Design review of a minibinder against the tRNA methylase SpoU

The starting design was a 63-residue minibinder that laid its second and third helices across strands and adjoining loops of its target, the tRNA G18 (ribose-2'-O)-methylase SpoU from Burkholderiales. All structures and binding outcomes here were computed, not measured.

Target sequence, possibly a single domain of the protein: MEPAEQRYLVRQDKRSDDGKKPPVFAKVMRSKEGKFEGVSFIKNKEKATIMTIAQADEVIAWATTKKDKAAEYETRIICVGQ

Starting binder sequence: SELTIEELKEIIYELVEYYAEKDPGQAEKLREFVEDVLEDDPDKDKLRELIEIIEKMIKKVEQ

Backbone model:
């Protein structure tokens, strides 16, 4: 199986009336074997983790387990672009 | 009494150095991750989450 391309970010937006809060992006810690260790959402998009679609799905699943934050934030996968 | 942001960062740096002693091969990745998170001016809740991440990693390398 060929390696999947790394072209995705995971983005969070706060649910609010004015929609003007800036987005945050996942910075992911993974082991050298590729195992998910943790994630923090940061404002600096340039430092965010670019990942494969499967890795991004893993981050989405993790974010969903945080019920209080999931009610306040919309989490989605975006493409870095071409 | 409640820890300050500076006290929480000090704990984080100590945990990172401890981890680096136990797993030098992954130390650079952890330092980069921590630096990027800390440069984003995290609040105390974010700092506590970061501590939990590092503590879990430490537990894995101690096994």
């Amino acid at each position: 199986m060929e390696p999947a391309e790394q072209r995705y970010l995971v983005r969070q937006d706060k649910r609010s009336d004015d929609g003007k809060k800036p987005p945050v992006f996942a910075k992911v810690m993974r082991s050298k074997e590729g195992k998910f260790e943790g994630v923090s959402f940061i404002k600096n998009k340039e430092k965010a983790t670019i990942m494969t679609i499967a890795q991004a799905d893993e981050v989405i699943a993790w974010a969903t387990t945080k019920k209080d934050k999931a009610a306040e934030y919309e989490t989605r996968i975006i493409c870095v672009g071409q | 009494s409640e820890l300050t942001i500076e006290e929480l960062k000090e704990i984080i740096y100590e945990l990172v150095e401890y981890y680096a002693e136990k797993d030098p091969g992954q130390a650079e990745k952890l330092r980069e991750f921590v630096e990027d998170v800390l440069e984003d001016d995290p609040d105390k809740d974010k700092l506590r989450e970061l501590i939990e991440i590092i503590e879990k990693m430490i537990k894995k390398v101690e096994q």

At the centre, binder L30, F33 and M57 gathered around target M29, with F33 also reaching target K27 and V28. Binder V37 rested on target S40, and binder I53 on target G38. At one end, binder D36 and D40 formed salt bridges with target K27 and K43, respectively, while binder D40 and K46 hydrogen-bonded to the target backbone. At the other, binder D23, Q26 and K29 met the target stretch from R30 to K32, and binder K60 paired with target E37.

In round 1, the binder took on D41E and M57L, and its predicted binding strength shrank sharply. Binder D41 had only grazed target K43, whereas M57 had lain against target M29 and E37. The variant could not be placed reliably on the target, so there were no new contacts to explain the loss or assign it to either mutation. The starting design was retained.

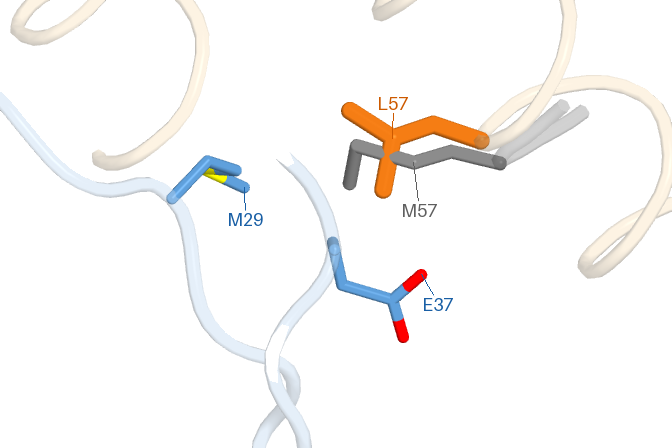
Binder M57L beside target M29 and E37, with the old side chain in gray, the new one in orange and the target residues in blue. These views use one predicted model apiece and draw its polar contacts as dashes; some don't hold up in repeat predictions, and the text doesn't count them.

Round 2 introduced K29I and K60R, and the result was an improvement in predicted binding. Binder K29 had hydrogen-bonded to the backbone of target R30; I29 instead leaned on target M29 and K32, whose long side chains offer nonpolar surface. R60 kept the salt bridge to target E37 and added contact with target K35, despite their like charges. The added packing may have helped, though neither mutation was tested alone. Both were carried forward.

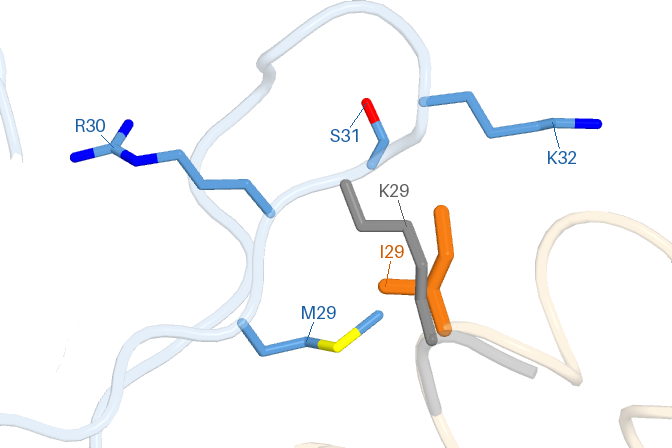
Binder K29I with target M29, R30, S31 and K32.

The computed affinity conferred by D40K and I53L in round 3 trailed far behind that of the best design so far. Binder D40 had paired with target K43 and bonded to the backbone of target K43 and N44, while binder I53 had covered target G38. No dependable binding arrangement emerged. A lysine facing target K43 could have been repelled, but the leucine may also have contributed.

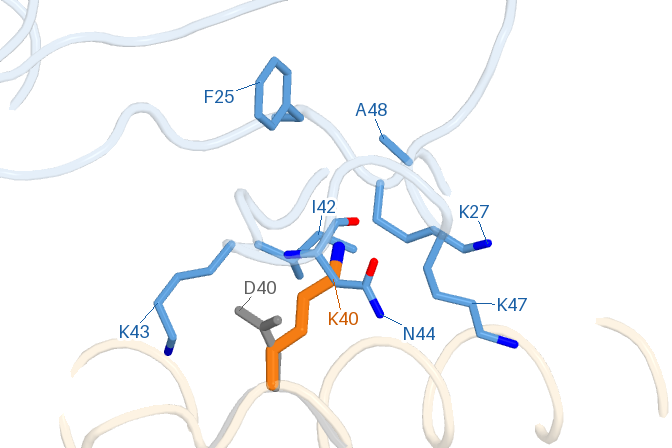
Binder D40K, laid onto the earlier design's pose, near target I42, K43, N44 and K47.

For the D36W and E49W variant of round 4, modelled binding weakened greatly. Binder D36 had formed salt bridges with target K27 and K47, and binder E49 had just brushed target K69. The variant's position on the target was uncertain. Replacing acids near lysines with bulky, neutral rings plausibly cost both electrostatic attraction and fit.

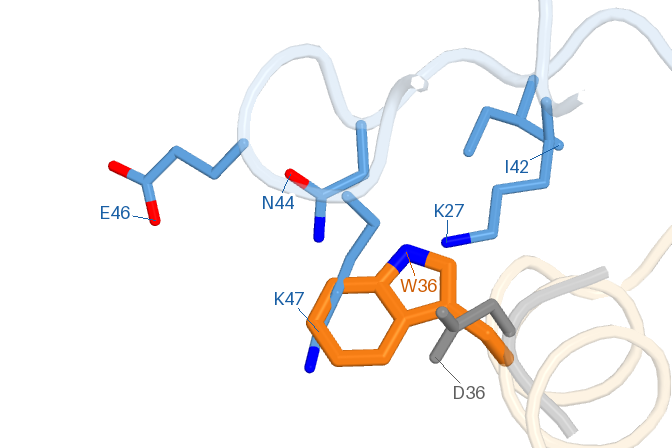
Binder D36W, superimposed on the earlier design's pose, among target K27, I42, N44 and K47.

When the binder took on D36E and M57R in round 5, the result was a large loss of predicted binding. The longer E36 still touched target K27 but kept a salt bridge only to target K47. R57 preserved the methionine's contacts and added a salt bridge to target E37. Elsewhere, binder Q26 lost its contact with target S31 and its bond to the target K32 backbone, and binder D40 lost its salt bridge. The longer side chains may have unsettled both ends of the interface.

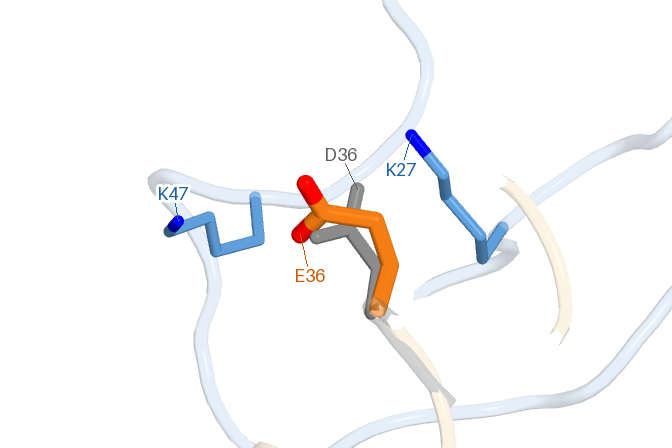
Binder D36E with target K27 and K47.

In round 6, F33Q gave a predicted affinity far below that of the best design so far. The ring had spanned target K27, V28 and M29; the glutamine kept only M29 of these and bonded to the backbone of target R30. Binder I29, L30 and M57 all lost contact with target M29, although binder I53 gained it and binder V37 reached target K27. This suggested that the ring organized a nonpolar cluster for which a hydrogen bond was a poor substitute.

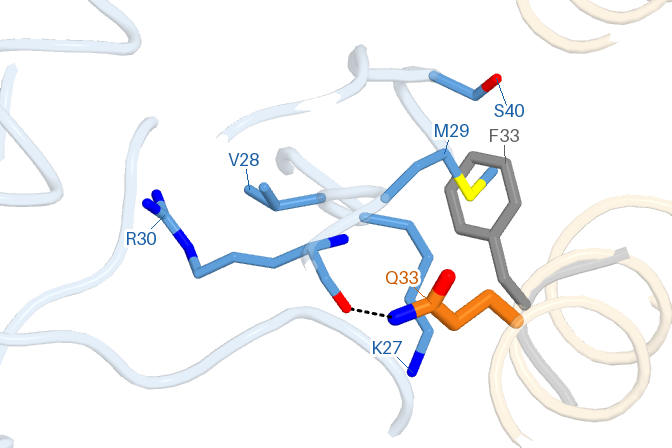
Binder F33Q with target K27, V28, M29, R30 and S40.

With I53T in round 7, computed binding strength fell steeply. The isoleucine had sat against target G38, but the smaller, more polar threonine scarcely reached target E37 or G38. Glycine has no side chain, so the binder probably had to supply the bulk to close that gap. A new contact between binder F33 and target V39 did not compensate.

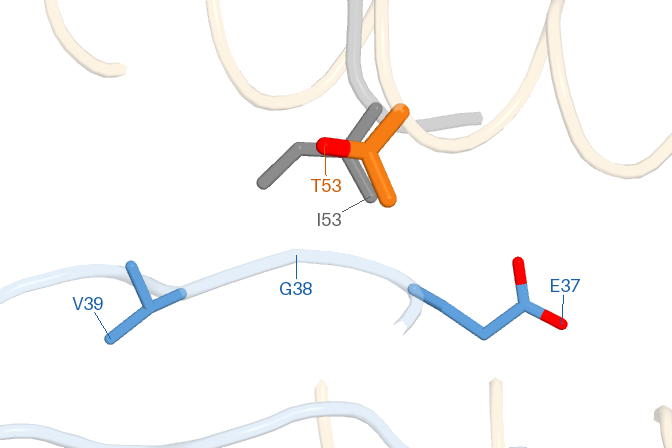
Binder I53T opposite target E37, G38 and V39.

Round 8 combined E39D and D41G, which brought an improvement in modelled binding. Binder E39 had marginal contact with target K47, and D39 had no lasting contact at all. Binder position 41 skimmed target K43 both before and after. The contacts did not explain the gain, although glycine may have eased the loop following binder D40. Both mutations were kept.

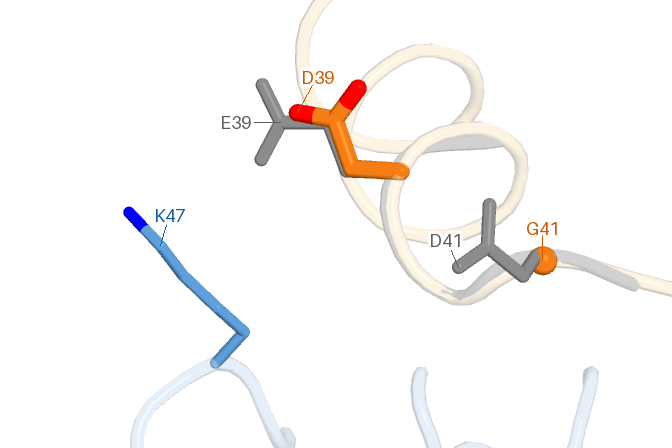
Binder D41G and E39D, shown with target K47.

The affinity predicted for Q26Y and D40A in round 9 fell well short of that of the best design so far. Y26 added contact with target M29 and shifted a backbone hydrogen bond from target K32 to S31. A40 still touched target I42 but lost the aspartate's bonds to target K43 and N44. Binder K46 also let go of target F41, and binder I29 of target K32, while binder I53 and K56 picked up target M29 and E37, respectively. The lost bonds around binder position 40 were a plausible cause, but the tyrosine's share was unknown.

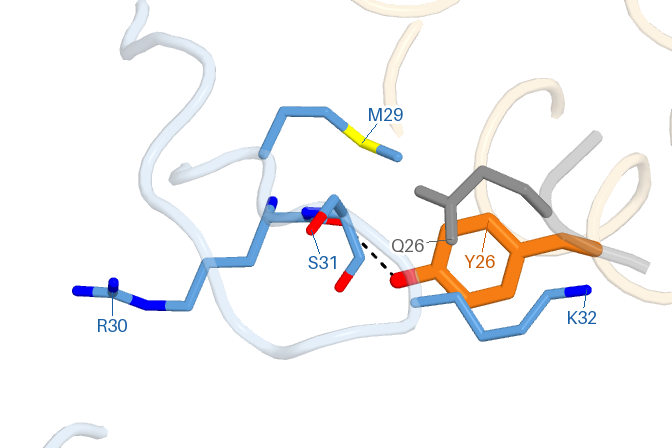
Binder Q26Y alongside target M29, R30, S31 and K32.

Round 10 tested M57R alone, and predicted binding strength dropped heavily. The arginine again retained contact with target M29 and E37 and formed a salt bridge with the latter. However, binder I29 came off target M29, binder I53 came off target G38, and binder Q26 lost its bond to the target R30 backbone. A charged group beside the nonpolar cluster apparently disturbed more than its salt bridge repaid.

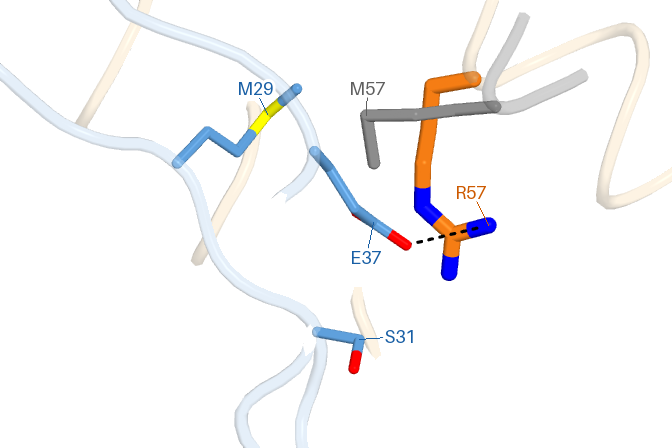
Binder M57R with target M29, S31 and E37.

Giving the binder F33L in round 11 produced a large loss of computed binding. Leucine reached target K27 and M29 but missed target V28. Binder Q26 gained contact with target M29 while losing its bond to target K32, and binder I29 and V37 parted from target K32 and S40, respectively. Nonpolar character alone seemed insufficient here; the breadth of the ring probably mattered too.

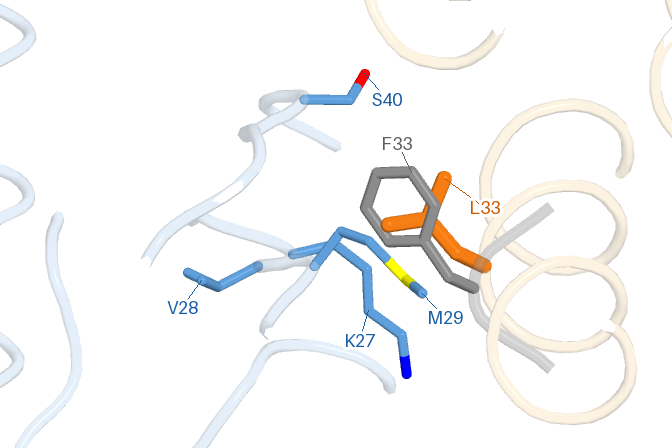
Binder F33L facing target K27, V28, M29 and S40.

In round 12, the modelled affinity conferred by D40I and M57R lagged far behind that of the best design so far. No reliable complex was obtained. Isoleucine could not offer the aspartate's side-chain hydrogen bonding at target K43 and N44, but M57R had already been costly alone, so the effect of D40I could not be separated.

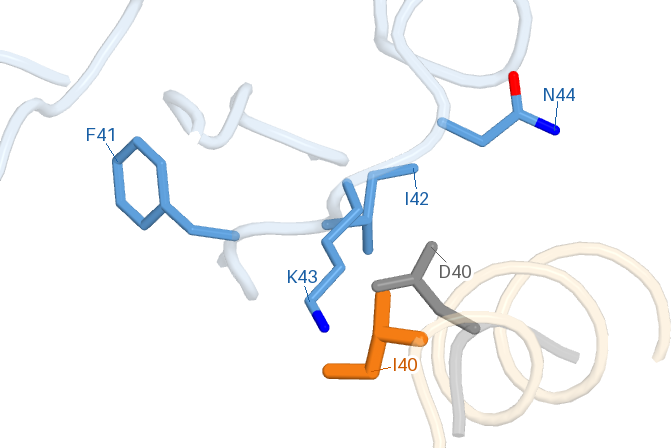
Binder D40I beside target F41, I42, K43 and N44.

For the Q26E and G41E variant of round 13, predicted binding strength declined. E26 kept the glutamine's contacts with target S31 and K32, but lost the bond to the target R30 backbone and brought a negative charge close to target E33. E41, like the glycine, hardly met target K43. Charge repulsion was one possible cause, and reduced freedom in the binder loop was another.

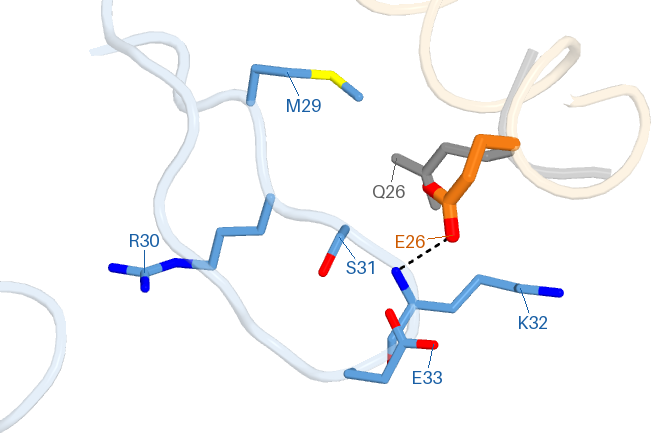
Binder Q26E with target R30, S31, K32 and E33.

Round 14 introduced I53A, and the result was a substantial loss of predicted binding. Where isoleucine had covered target G38, alanine made no consistent contact. Binder M57 also separated from target E37, and binder R60 from target K35. As with threonine, a shorter side chain seemed to leave the third helix poorly supported.

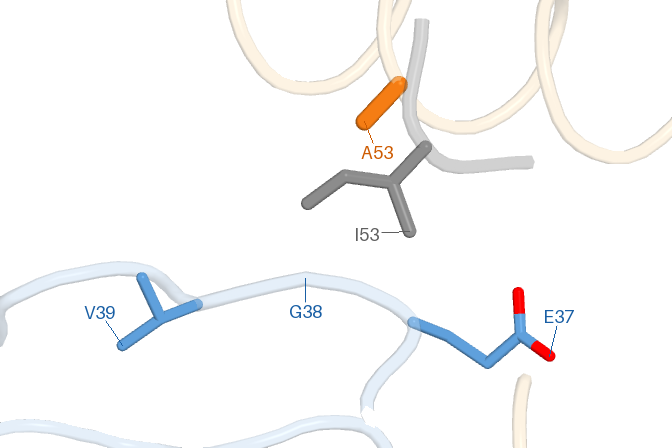
Binder I53A opposite target E37, G38 and V39.

The affinity computed for F33N and M57F in round 15 was far lower than that of the best design so far. N33 touched target K27 and M29 but no longer V28, while F57 added target R30 to the methionine's contacts. Much as with F33Q, binder I29 and L30 left target M29, binder I53 gained it, and binder V37 met target K27. A ring at binder position 57 did not rescue a design lacking one at 33, though its own effect was not isolated.

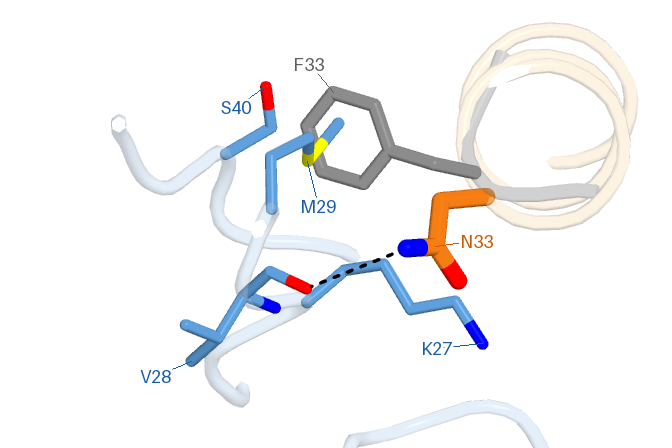
Binder F33N with target K27, V28, M29 and S40.

With Q26N in round 16, the predicted strength of binding grew. The glutamine had rested on target S31 and K32 and bonded to the backbone of target R30 and K32. The shorter asparagine retained the S31 contact and the K32 bond, gave up the others, and formed a hydrogen bond to target E33. A short, neutral amide seemed well placed to donate to that acid. The mutation was carried forward.

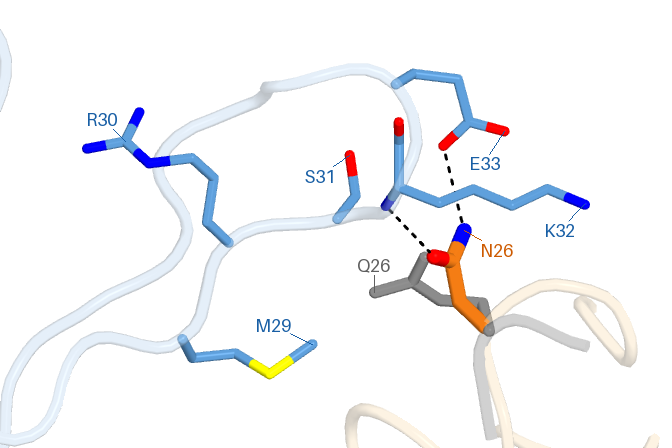
Binder Q26N near target R30, S31, K32 and E33.

In round 17, the binder took on the reversal N26Q together with M57K, resulting in a large loss of modelled binding. Q26 merely leaned on target K32, without the asparagine's hydrogen bonds or its contact with target S31. K57 stayed against target M29 and formed a salt bridge with target E37, but binder L30 lost contact with target M29. The pattern resembled that of M57R, although undoing Q26N probably contributed as well. Neither mutation was kept.

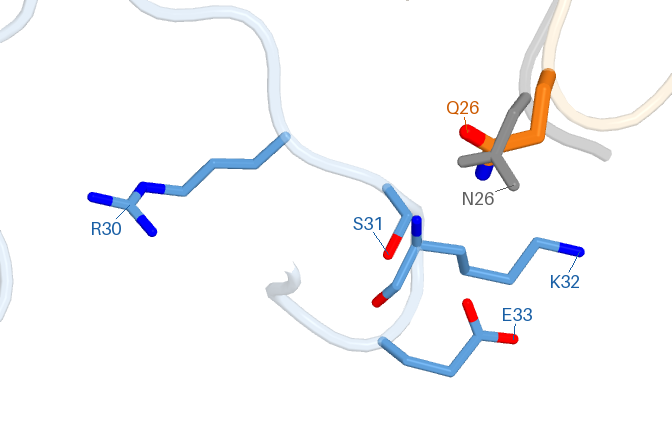
Binder N26Q with target R30, S31, K32 and E33.

The best design overall came from round 16 and carried Q26N, K29I, E39D, D41G and K60R. It was predicted to bind far better than the starting design, and its interface was modelled with confidence.

Final binder sequence: SELTIEELKEIIYELVEYYAEKDPGNAEILREFVEDVLDDGPDKDKLRELIEIIEKMIKRVEQ

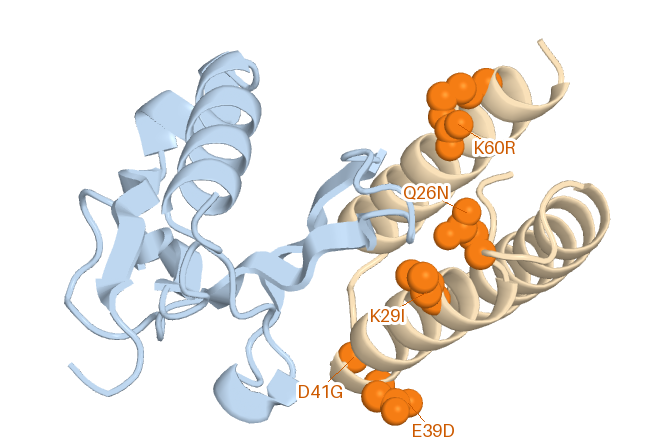
The whole final complex, with the target in pale blue, the binder in pale orange and the side chains that differ from the start as orange spheres.

The predictions favored a nonpolar cluster around target M29, built from binder I29, L30, F33 and M57. Single mutations gave the clearest evidence for a broad aromatic ring at binder position 33, a side chain with isoleucine's bulk at 53 to reach target G38, and methionine over arginine at 57.

Around that centre, they favored a short, neutral amide at binder position 26 for the target loop from S31 to E33. The best design also kept aspartates at 36 and 40, facing target K27 and K47 and the target K43 and N44 backbone, and carried an arginine at 60 for target E37. Support for those choices, and for binder I29, D39 and G41, came only from paired mutations. Binder L30, V37 and K46 made contacts but were never varied.

On these predictions, the changes to avoid were shrinking binder position 33 or 53, placing a positive charge at 57 and, less certainly, replacing the aspartate at 36 or 40 or bringing an acid near target E33. Variants that gained a salt bridge or hydrogen bond while loosening the cluster around target M29 were consistently predicted to bind worse.